# Reviewing a minibinder against SigE

The binder covers a largely helical surface of the ECF RNA polymerase sigma factor SigE from a Flavobacteriales bacterium, where exposed leucines lie between charged side chains.

Target sequence: MDPKRAYFAPLNERCQMVMDLAAYNRCVDAHSDALFRFALKHLRDRDNAKDIVQDSFLRLWLKLDTVDENKCRSYLFTTAHNLIVDRSRRRKFVTRYADGHENILVAHQSKYGLKDELDRLLDTLPPIQRSLVLLRDLEGFAYQEIADMTGLDMTKVKVYLFRARKALQERIGDPALVA

Starting binder, 71 residues: MTIKEIAKAFLKAIEKGDSFQSLKKAIKDDNGDSEDILDKLDDVIMFANIFGGGDEDDAEKIAKFLKKLIK

In silico complex, binder last:
């Protein structure tokens, strides 16, 4: 803590805006599990979720001189959201017409427990709505943060969240779920 | 920790004005990185917000849902 080697180019009362290696490692420790679980609930595939996490942290690493440590969480989740949604948008989300291919079809009530029921119902949502539910209802981002992250205006964020929550509520059935 | 114990902890956090993310961090720090506990925490958080939050963050509705989980 004696910074005899501290640089003094710093009109740096605003100083610690960029990240060093220690700050990056703190971000990894603080956020990698949550980011993985977000990606996993989105994709239901551990290898793909791990790839999303690795790509997101690589992009943060390449931006260390730009991203403040206090913004690394929102940067990581924005990056993961874009990676996931962009991939789903490029692959047409094909509804099966005549093939036995599994798709967005509904599961129902479950004897498998709360986790399995929620995960199955999240799969029925369009990717953007699934992301909004995860960002808001799991990760606790504010509506304005979500708007900034997704590029949606606040009205669309609220409308899409309302639709997603309603769809989940209707499929579970309130009394059966809470019991 | 059980779902009921987690729901009780979140209900207490609402009464104190603490955030769910702060409580999740505290439970993680006390219990380590158990995948089972983290899964249960995520499930309770999501269900409470989905069924209690609606378009508005309504602590009363969220508390009502959590009380049902405790029962």
């Amino acid at each position: 803590m004696d910074p005899k080697r501290a640089y003094f180019a710093p009109l740096n009362e605003r100083c610690q805006m960029v990240m060093d290696l220690a700050a990056y490692n703190r971000c990894v420790d603080a956020h990698s599990d949550a980011l993985f679980r977000f990606a996993l609930k989105h994709l239901r595939d551990r290898d793909n979720a791990k790839d999303i996490v690795q790509d997101s942290f690589l992009r943060l690493w390449l931006k260390l001189d730009t991203v403040d440590e206090n913004k690394c969480r929102s940067y990581l989740f924005t990056t993961a959201h874009n990676l996931i949604v962009d991939r789903s948008r490029r692959r047409k989300f094909v509804t099966r017409y005549a093939d036995g291919h599994e798709n967005i079809l509904v599961a129902h009530q479950s004897k498998y427990g709360l986790k399995d029921e929620l995960d199955r119902l999240l799969d029925t949502l369009p990717p953007i709505q699934r992301s909004l539910v995860l960002l808001r209802d799991l990760e606790g981002f504010a509506y304005q943060e979500i708007a900034d992250m997704t590029g949606l205006d606040m009205t669309k964020v609220k409308v899409y969240l309302f639709r997603a929550r309603k769809a989940l509520q209707e499929r579970i059935g309130d009394p059966a779920l809470v019991a | 920790m059980t779902i009921k114990e987690i729901a009780k902890a979140f209900l207490k956090a609402i009464e104190k004005g603490d955030s769910f993310q702060s409580l999740k961090k505290a439970i993680k720090d006390d219990n380590g990185d158990s995948e089972d506990i983290l899964d249960k925490l995520d499930d309770v958080i999501m269900f409470a917000n989905i069924f209690g939050g609606g378009d508005e963050d309504d602590a009363e509705k969220i508390a009502k849902f959590l009380k049902k989980l405790i029962k």

The binder's third helix lies across target L118 and L138, with basic R37 and K41 toward one end and L168 and I172 toward the other. All structures and outcomes here come from prediction, not experiment.

Each candidate mutates the reference, the best binder so far, which carries forward unless replaced. Residues belong to the binder unless identified as the target's.

## 1. D39L+F51T

D39 forms a salt bridge with target R37, and F51 rests on target Q169 and I172. The prediction is essentially unchanged. L39 leans on the arginine and T51 only grazes the glutamine, suggesting that neither original contact is essential.

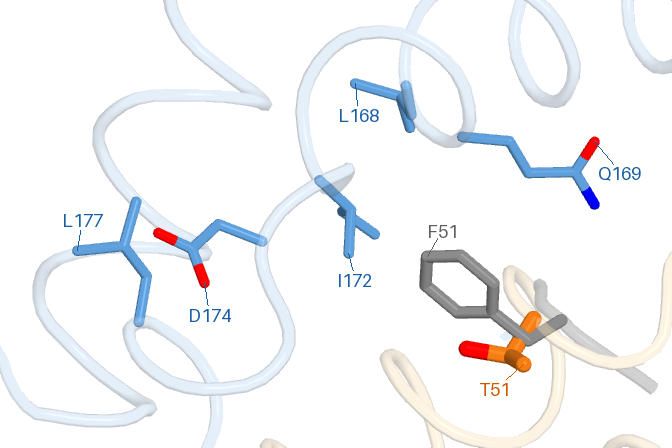
F51T near target Q169 and I172, with the old side chain gray, the new one orange and target residues blue. The close-ups each come from a single predicted structure, whose polar contacts are dashed; a bond that most other predictions lack is treated as absent in the text.

## 2. L38Y+M46V+F47L+F65Y

L38 hydrogen-bonds through its backbone to target R37, M46 and F47 cover the leucines around target L118, and F65 has no steady partner. This candidate comes out level in the prediction. V46 and L47 cover less, and D42 loses its salt bridge to target R37. Packing of Y38 on that arginine and Y65 on target P175 may compensate.

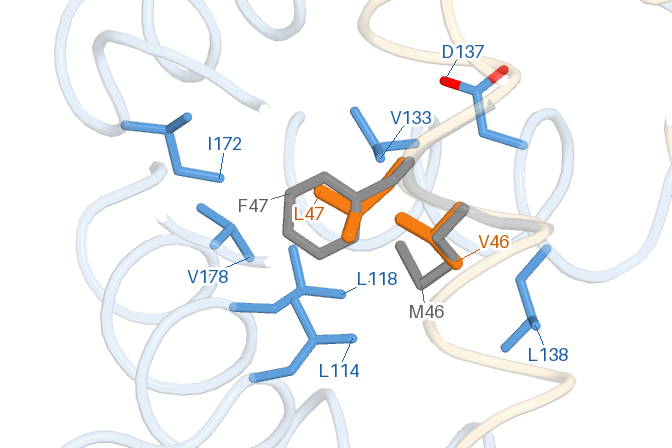
M46V and F47L near target L114, L118 and L138.

## 3. I45Q+F51L

I45 sits against target L138, and F51 against target Q169 and I172. Predicted binding holds steady. Q45 hydrogen-bonds to the backbone of target L138, while L51 keeps the isoleucine contact, so position 45 apparently tolerates a polar residue.

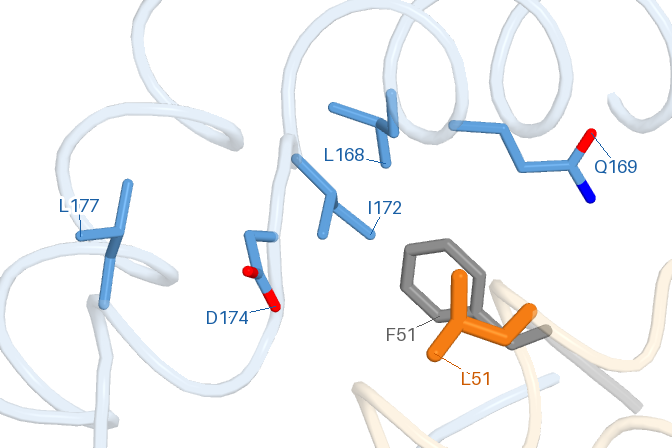
F51L beside target Q169 and I172.

## 4. D42Y+F47Y

D42 pairs with target R37 and touches target L138, while F47 lies on target L114, L118 and I172. The pair is predicted to weaken binding. Both tyrosines pack, but the salt bridge disappears, and Q21 and I45 lose target L138. The extra bulk may unsettle the helix, though neither mutation is isolated.

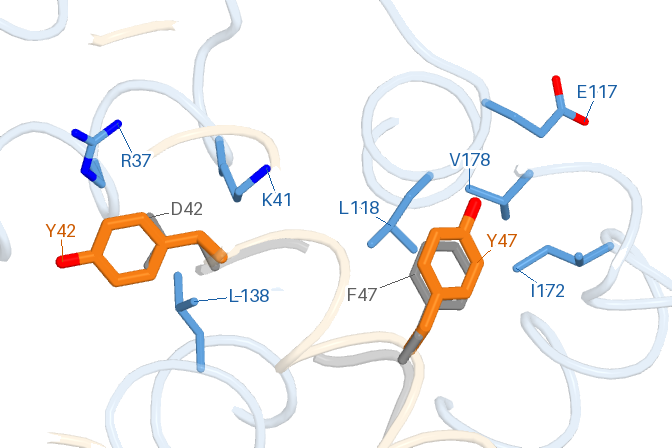
F47Y and D42Y near target R37, L118 and L138.

## 5. F51Y+D57E

F51 contacts target Q169 and I172, whereas loop residue D57 has no steady partner. The computed effect is neutral. Y51 shifts to target P175 and hydrogen-bonds to the backbone of target G173, while E57 stays free. Position 51 seems able to exchange partners cheaply.

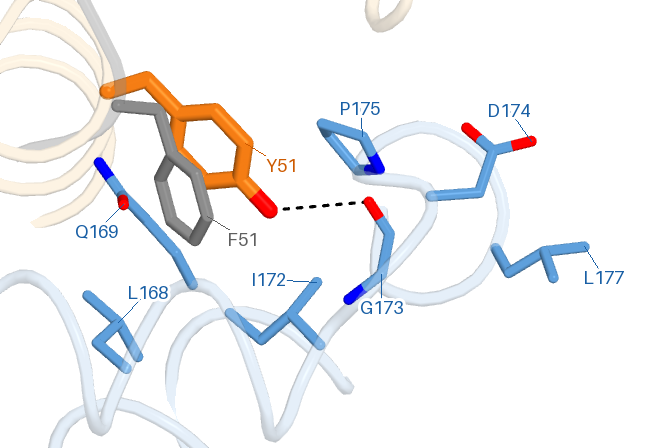
F51Y near target I172, G173 and P175.

## 6. L38F+D39N+N49A+K68W

L38 and D39 engage target R37, N49 hydrogen-bonds to the backbone of target D137, and K68 has no steady contact. The candidate comes out behind in the prediction. W68 reaches target K111, P175 and A179, but F38 and N39 only brush the arginine, and A49 cannot make the side-chain hydrogen bond. Peripheral packing apparently fails to repay these losses.

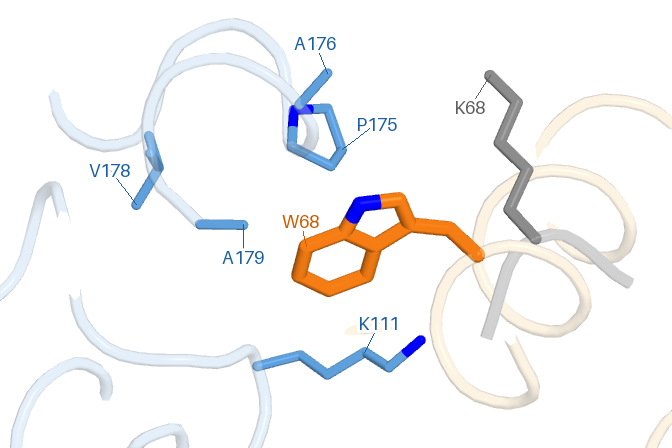
K68W near target K111, P175 and A179.

## 7. K28F+D42M+F47Y+D57Y

K28 grazes target D33, D42 pairs with target R37, F47 covers target L118, and D57 is free. The set is computed to be strongly unfavorable. Y47 stays packed and Y57 finds target R136, but F28 has no partner and uncharged M42 keeps only target L138. As in candidate 4, positions 42 and 47 both change, so either could be responsible.

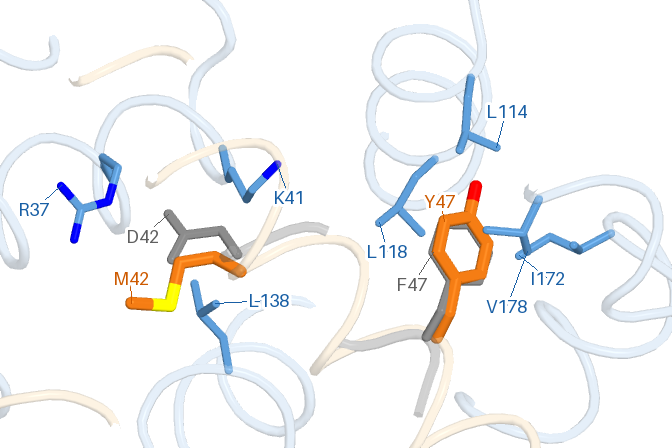
F47Y and D42M near target R37, L118 and L138.

## 8. D42Q+D43W+I50Q+D55Y

D42 and D43 pair with target R37 and K41, I50 packs around target L168, and D55 skims target Y143. These mutations are predicted to weaken binding sharply. The model cannot place the binder reliably, so new contacts are unknown. Removing both acids along with a hydrophobic anchor is a plausible cause.

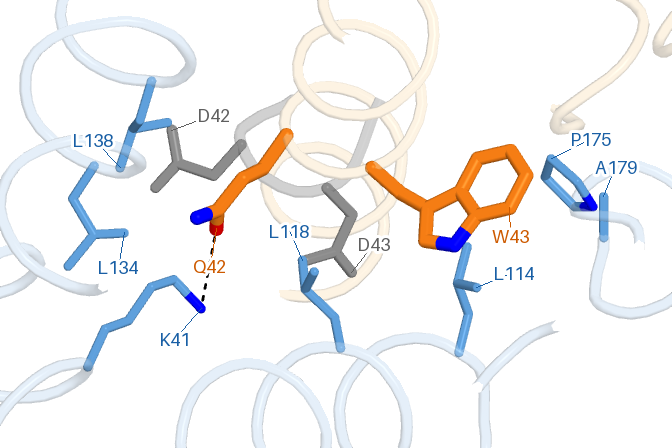
D43W and D42Q with target K41, L118 and L138.

## 9. L38M+M46I

L38 meets target R37 through its backbone, while M46 spans target K41, L118, L122, L134 and L138. The pair is predicted to strengthen binding and becomes the reference. M38 packs along the arginine, and I46 keeps target K41, L118 and L138. Flexible methionine may suit the arginine's stem and stiffer isoleucine the leucines, but their contributions cannot be separated.

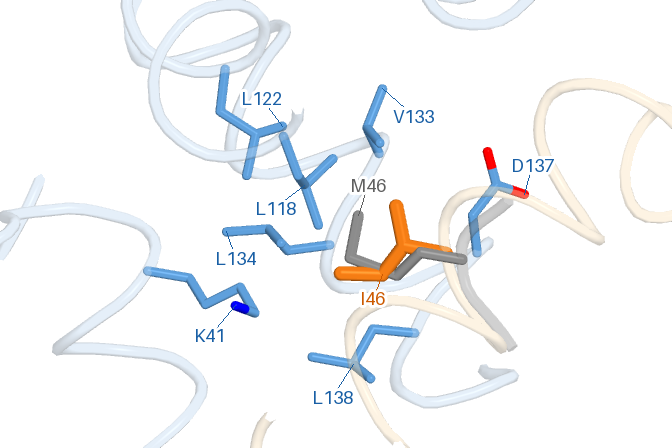
M46I among target K41, L118 and L138.

## 10. D42Y+D55N

D42 contacts target R37 and L138, while D55 has no steady partner. The change is computed to be unfavorable. Y42 packs on target A34, R37 and L138 without a salt bridge, and I46 loses target K41. N55 merely grazes target R136. With position 47 untouched this time, suspicion falls more firmly on D42Y.

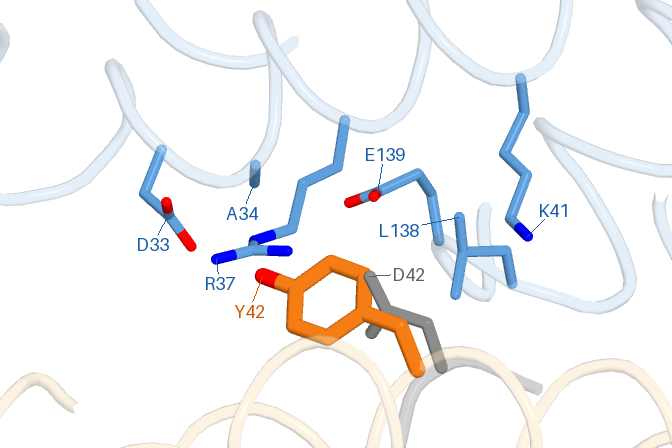
D42Y near target A34, R37 and L138.

## 11. E35M+I45E+G53A+D55E

E35 pairs with target R46, I45 touches target L138, G53's backbone hydrogen-bonds to target R165, and D55 is free. The prediction shows no clear difference. M35 moves onto target F36 and R37, E45 keeps the leucine, A53 disengages, and E55 finds target F162. New packing may balance the lost polar contacts.

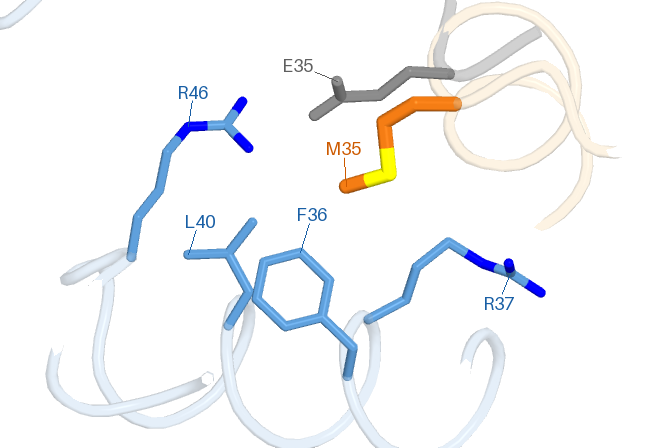
E35M near target F36, R37 and R46.

## 12. F20L+G32K+F47I+E56D

Only F47 has steady contacts, with target L114, L118 and I172. This candidate comes out ahead in the prediction and becomes the reference. I47 packs on target L118 and P175, and I50 adds packing on target Q169. L20 brushes target L138, D56 brushes target R136, and K32 stays free. A compact side chain at 47 may seat the helix better, although the other mutations could contribute.

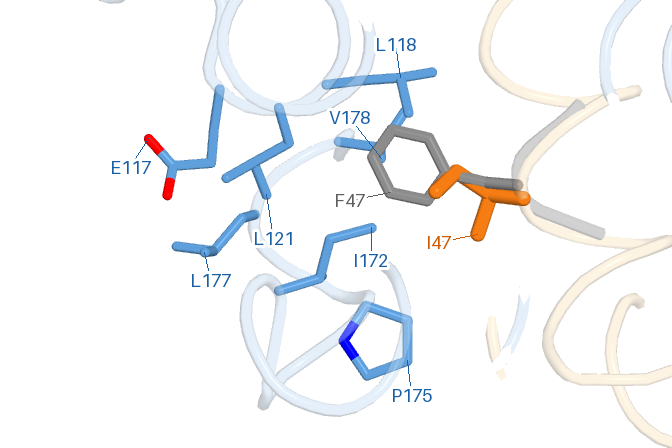
F47I near target L118, I172 and P175.

## 13. K28R+F51M

K28 now forms a salt bridge with target D33, and F51 covers target Q169, I172 and P175. The computed result is a tie. R28 preserves the bridge but approaches like-charged target R37, while M51 gives up only the proline. Similar chemistry probably explains the similar outcome.

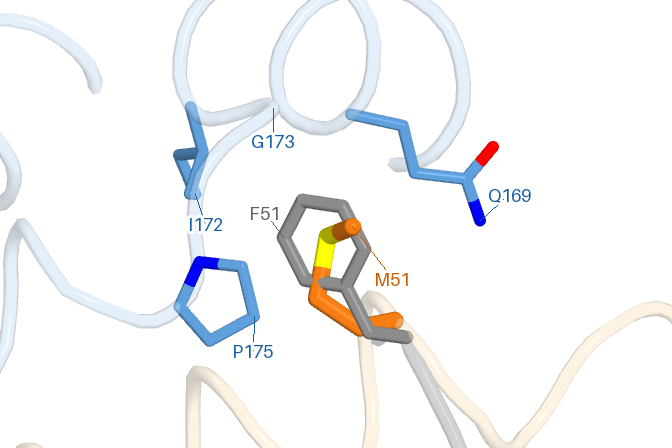
F51M near target Q169, I172 and P175.

## 14. I3T+K61I

I3 scarcely reaches target A179, and K61 has no steady partner. The pair falls far behind in the prediction. Neither replacement holds a target contact, Q21 trades target R73 for L138, and K24 loses its hydrogen bond to that leucine's backbone. These shifts hardly explain so large a drop; the binder's own fold may be disturbed.

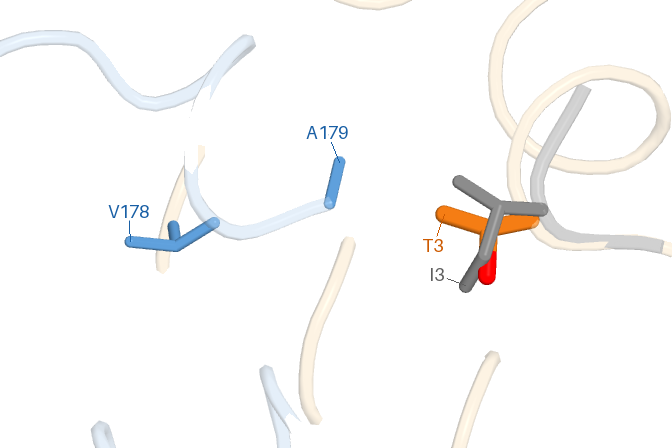
I3T near target V178 and A179.

## 15. D55E+L69F

D55 is free, and L69 lightly touches target A179. Predicted binding stays about the same. E55 gains target Y143 and a salt bridge with target K158, and F69 covers target P175, A176 and A179, while M38 leaves target R37. Extra contacts at the rim seem to offer little net benefit.

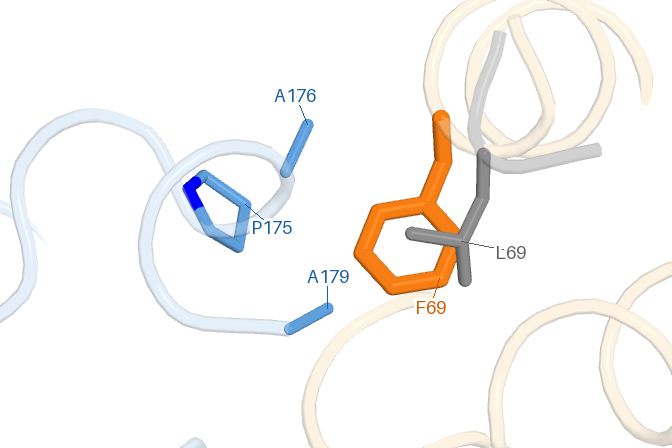
L69F beside target P175, A176 and A179.

## 16. D33Y+E35D+D42E+I50Y

Binder D33 is free, E35 and D42 pair with target R46 and R37 respectively, and I50 rests on target L168 and Q169. The combination is predicted to weaken binding greatly. Y33 stays free and both acids keep their bridges, but Y50 shifts toward target R165, and K28 and M38 lose their target D33 bridge and R37 packing. Charge alone appears insufficient: larger side chains at 42 or 50 may displace the helix.

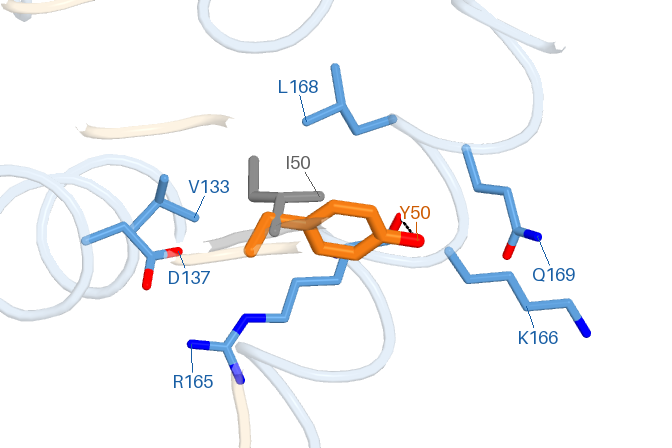
I50Y near target R165, L168 and Q169.

## 17. Q21K+D55N+D57G+L69A

Q21 touches target R73, D55 is free, D57 now pairs with target R136, and L69 grazes target A179. The computed effect is strongly unfavorable. K21 and G57 disengage, N55 brushes the latter arginine, and A69 meets target V178. K24 and K28 also lose their bridges to target E139 and D33. A disrupted charge network is a likely cause, though no single mutation can be blamed.

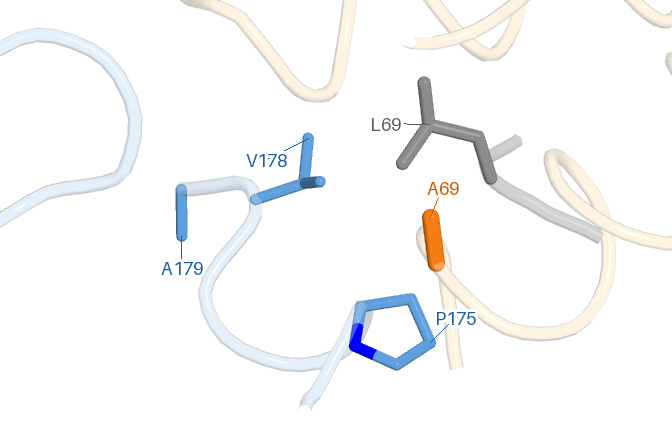
L69A near target P175, V178 and A179.

## The resulting design

Candidate 12 is the best overall, carrying F20L+G32K+L38M+M46I+F47I+E56D. It comes out ahead of the start in the prediction, with a confidently modelled interface.

Final binder: MTIKEIAKAFLKAIEKGDSLQSLKKAIKDDNKDSEDIMDKLDDVIIIANIFGGGDDDDAEKIAKFLKKLIK

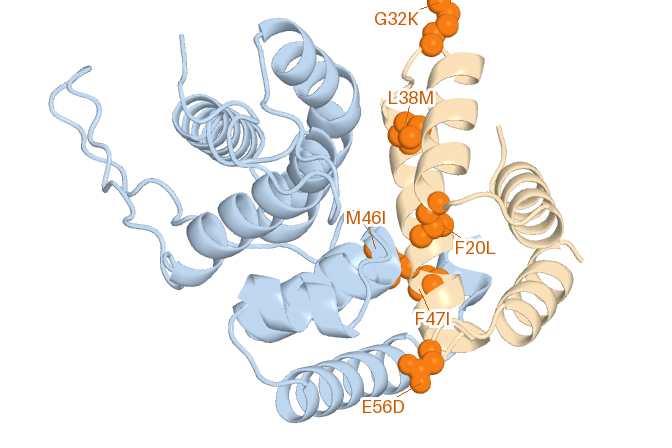
The final complex, with the target pale blue, the binder pale orange and side chains that differ from the start as orange spheres.

## What this target wants

The predictions favor a compact hydrophobic center: isoleucines at 46 and 47 over the target's L118 and L138 patch, I50 against target L168, and methionine at 38 along target R37. This evidence comes from combined mutations, so individual preferences remain inferences.

Around that center, the favored design places D42 and D43 opposite target R37 and K41, N49 at the backbone of target D137, K24 and K28 opposite target E139 and D33, and D57 opposite target R136. Positions 45 and 51 tolerate varied side chains.

The predictions argue against replacing D42, since every candidate that does so falls behind, even with glutamate. They also discourage tyrosine at 47, glutamine or tyrosine at 50, and assuming that residues with little target contact are safe to mutate.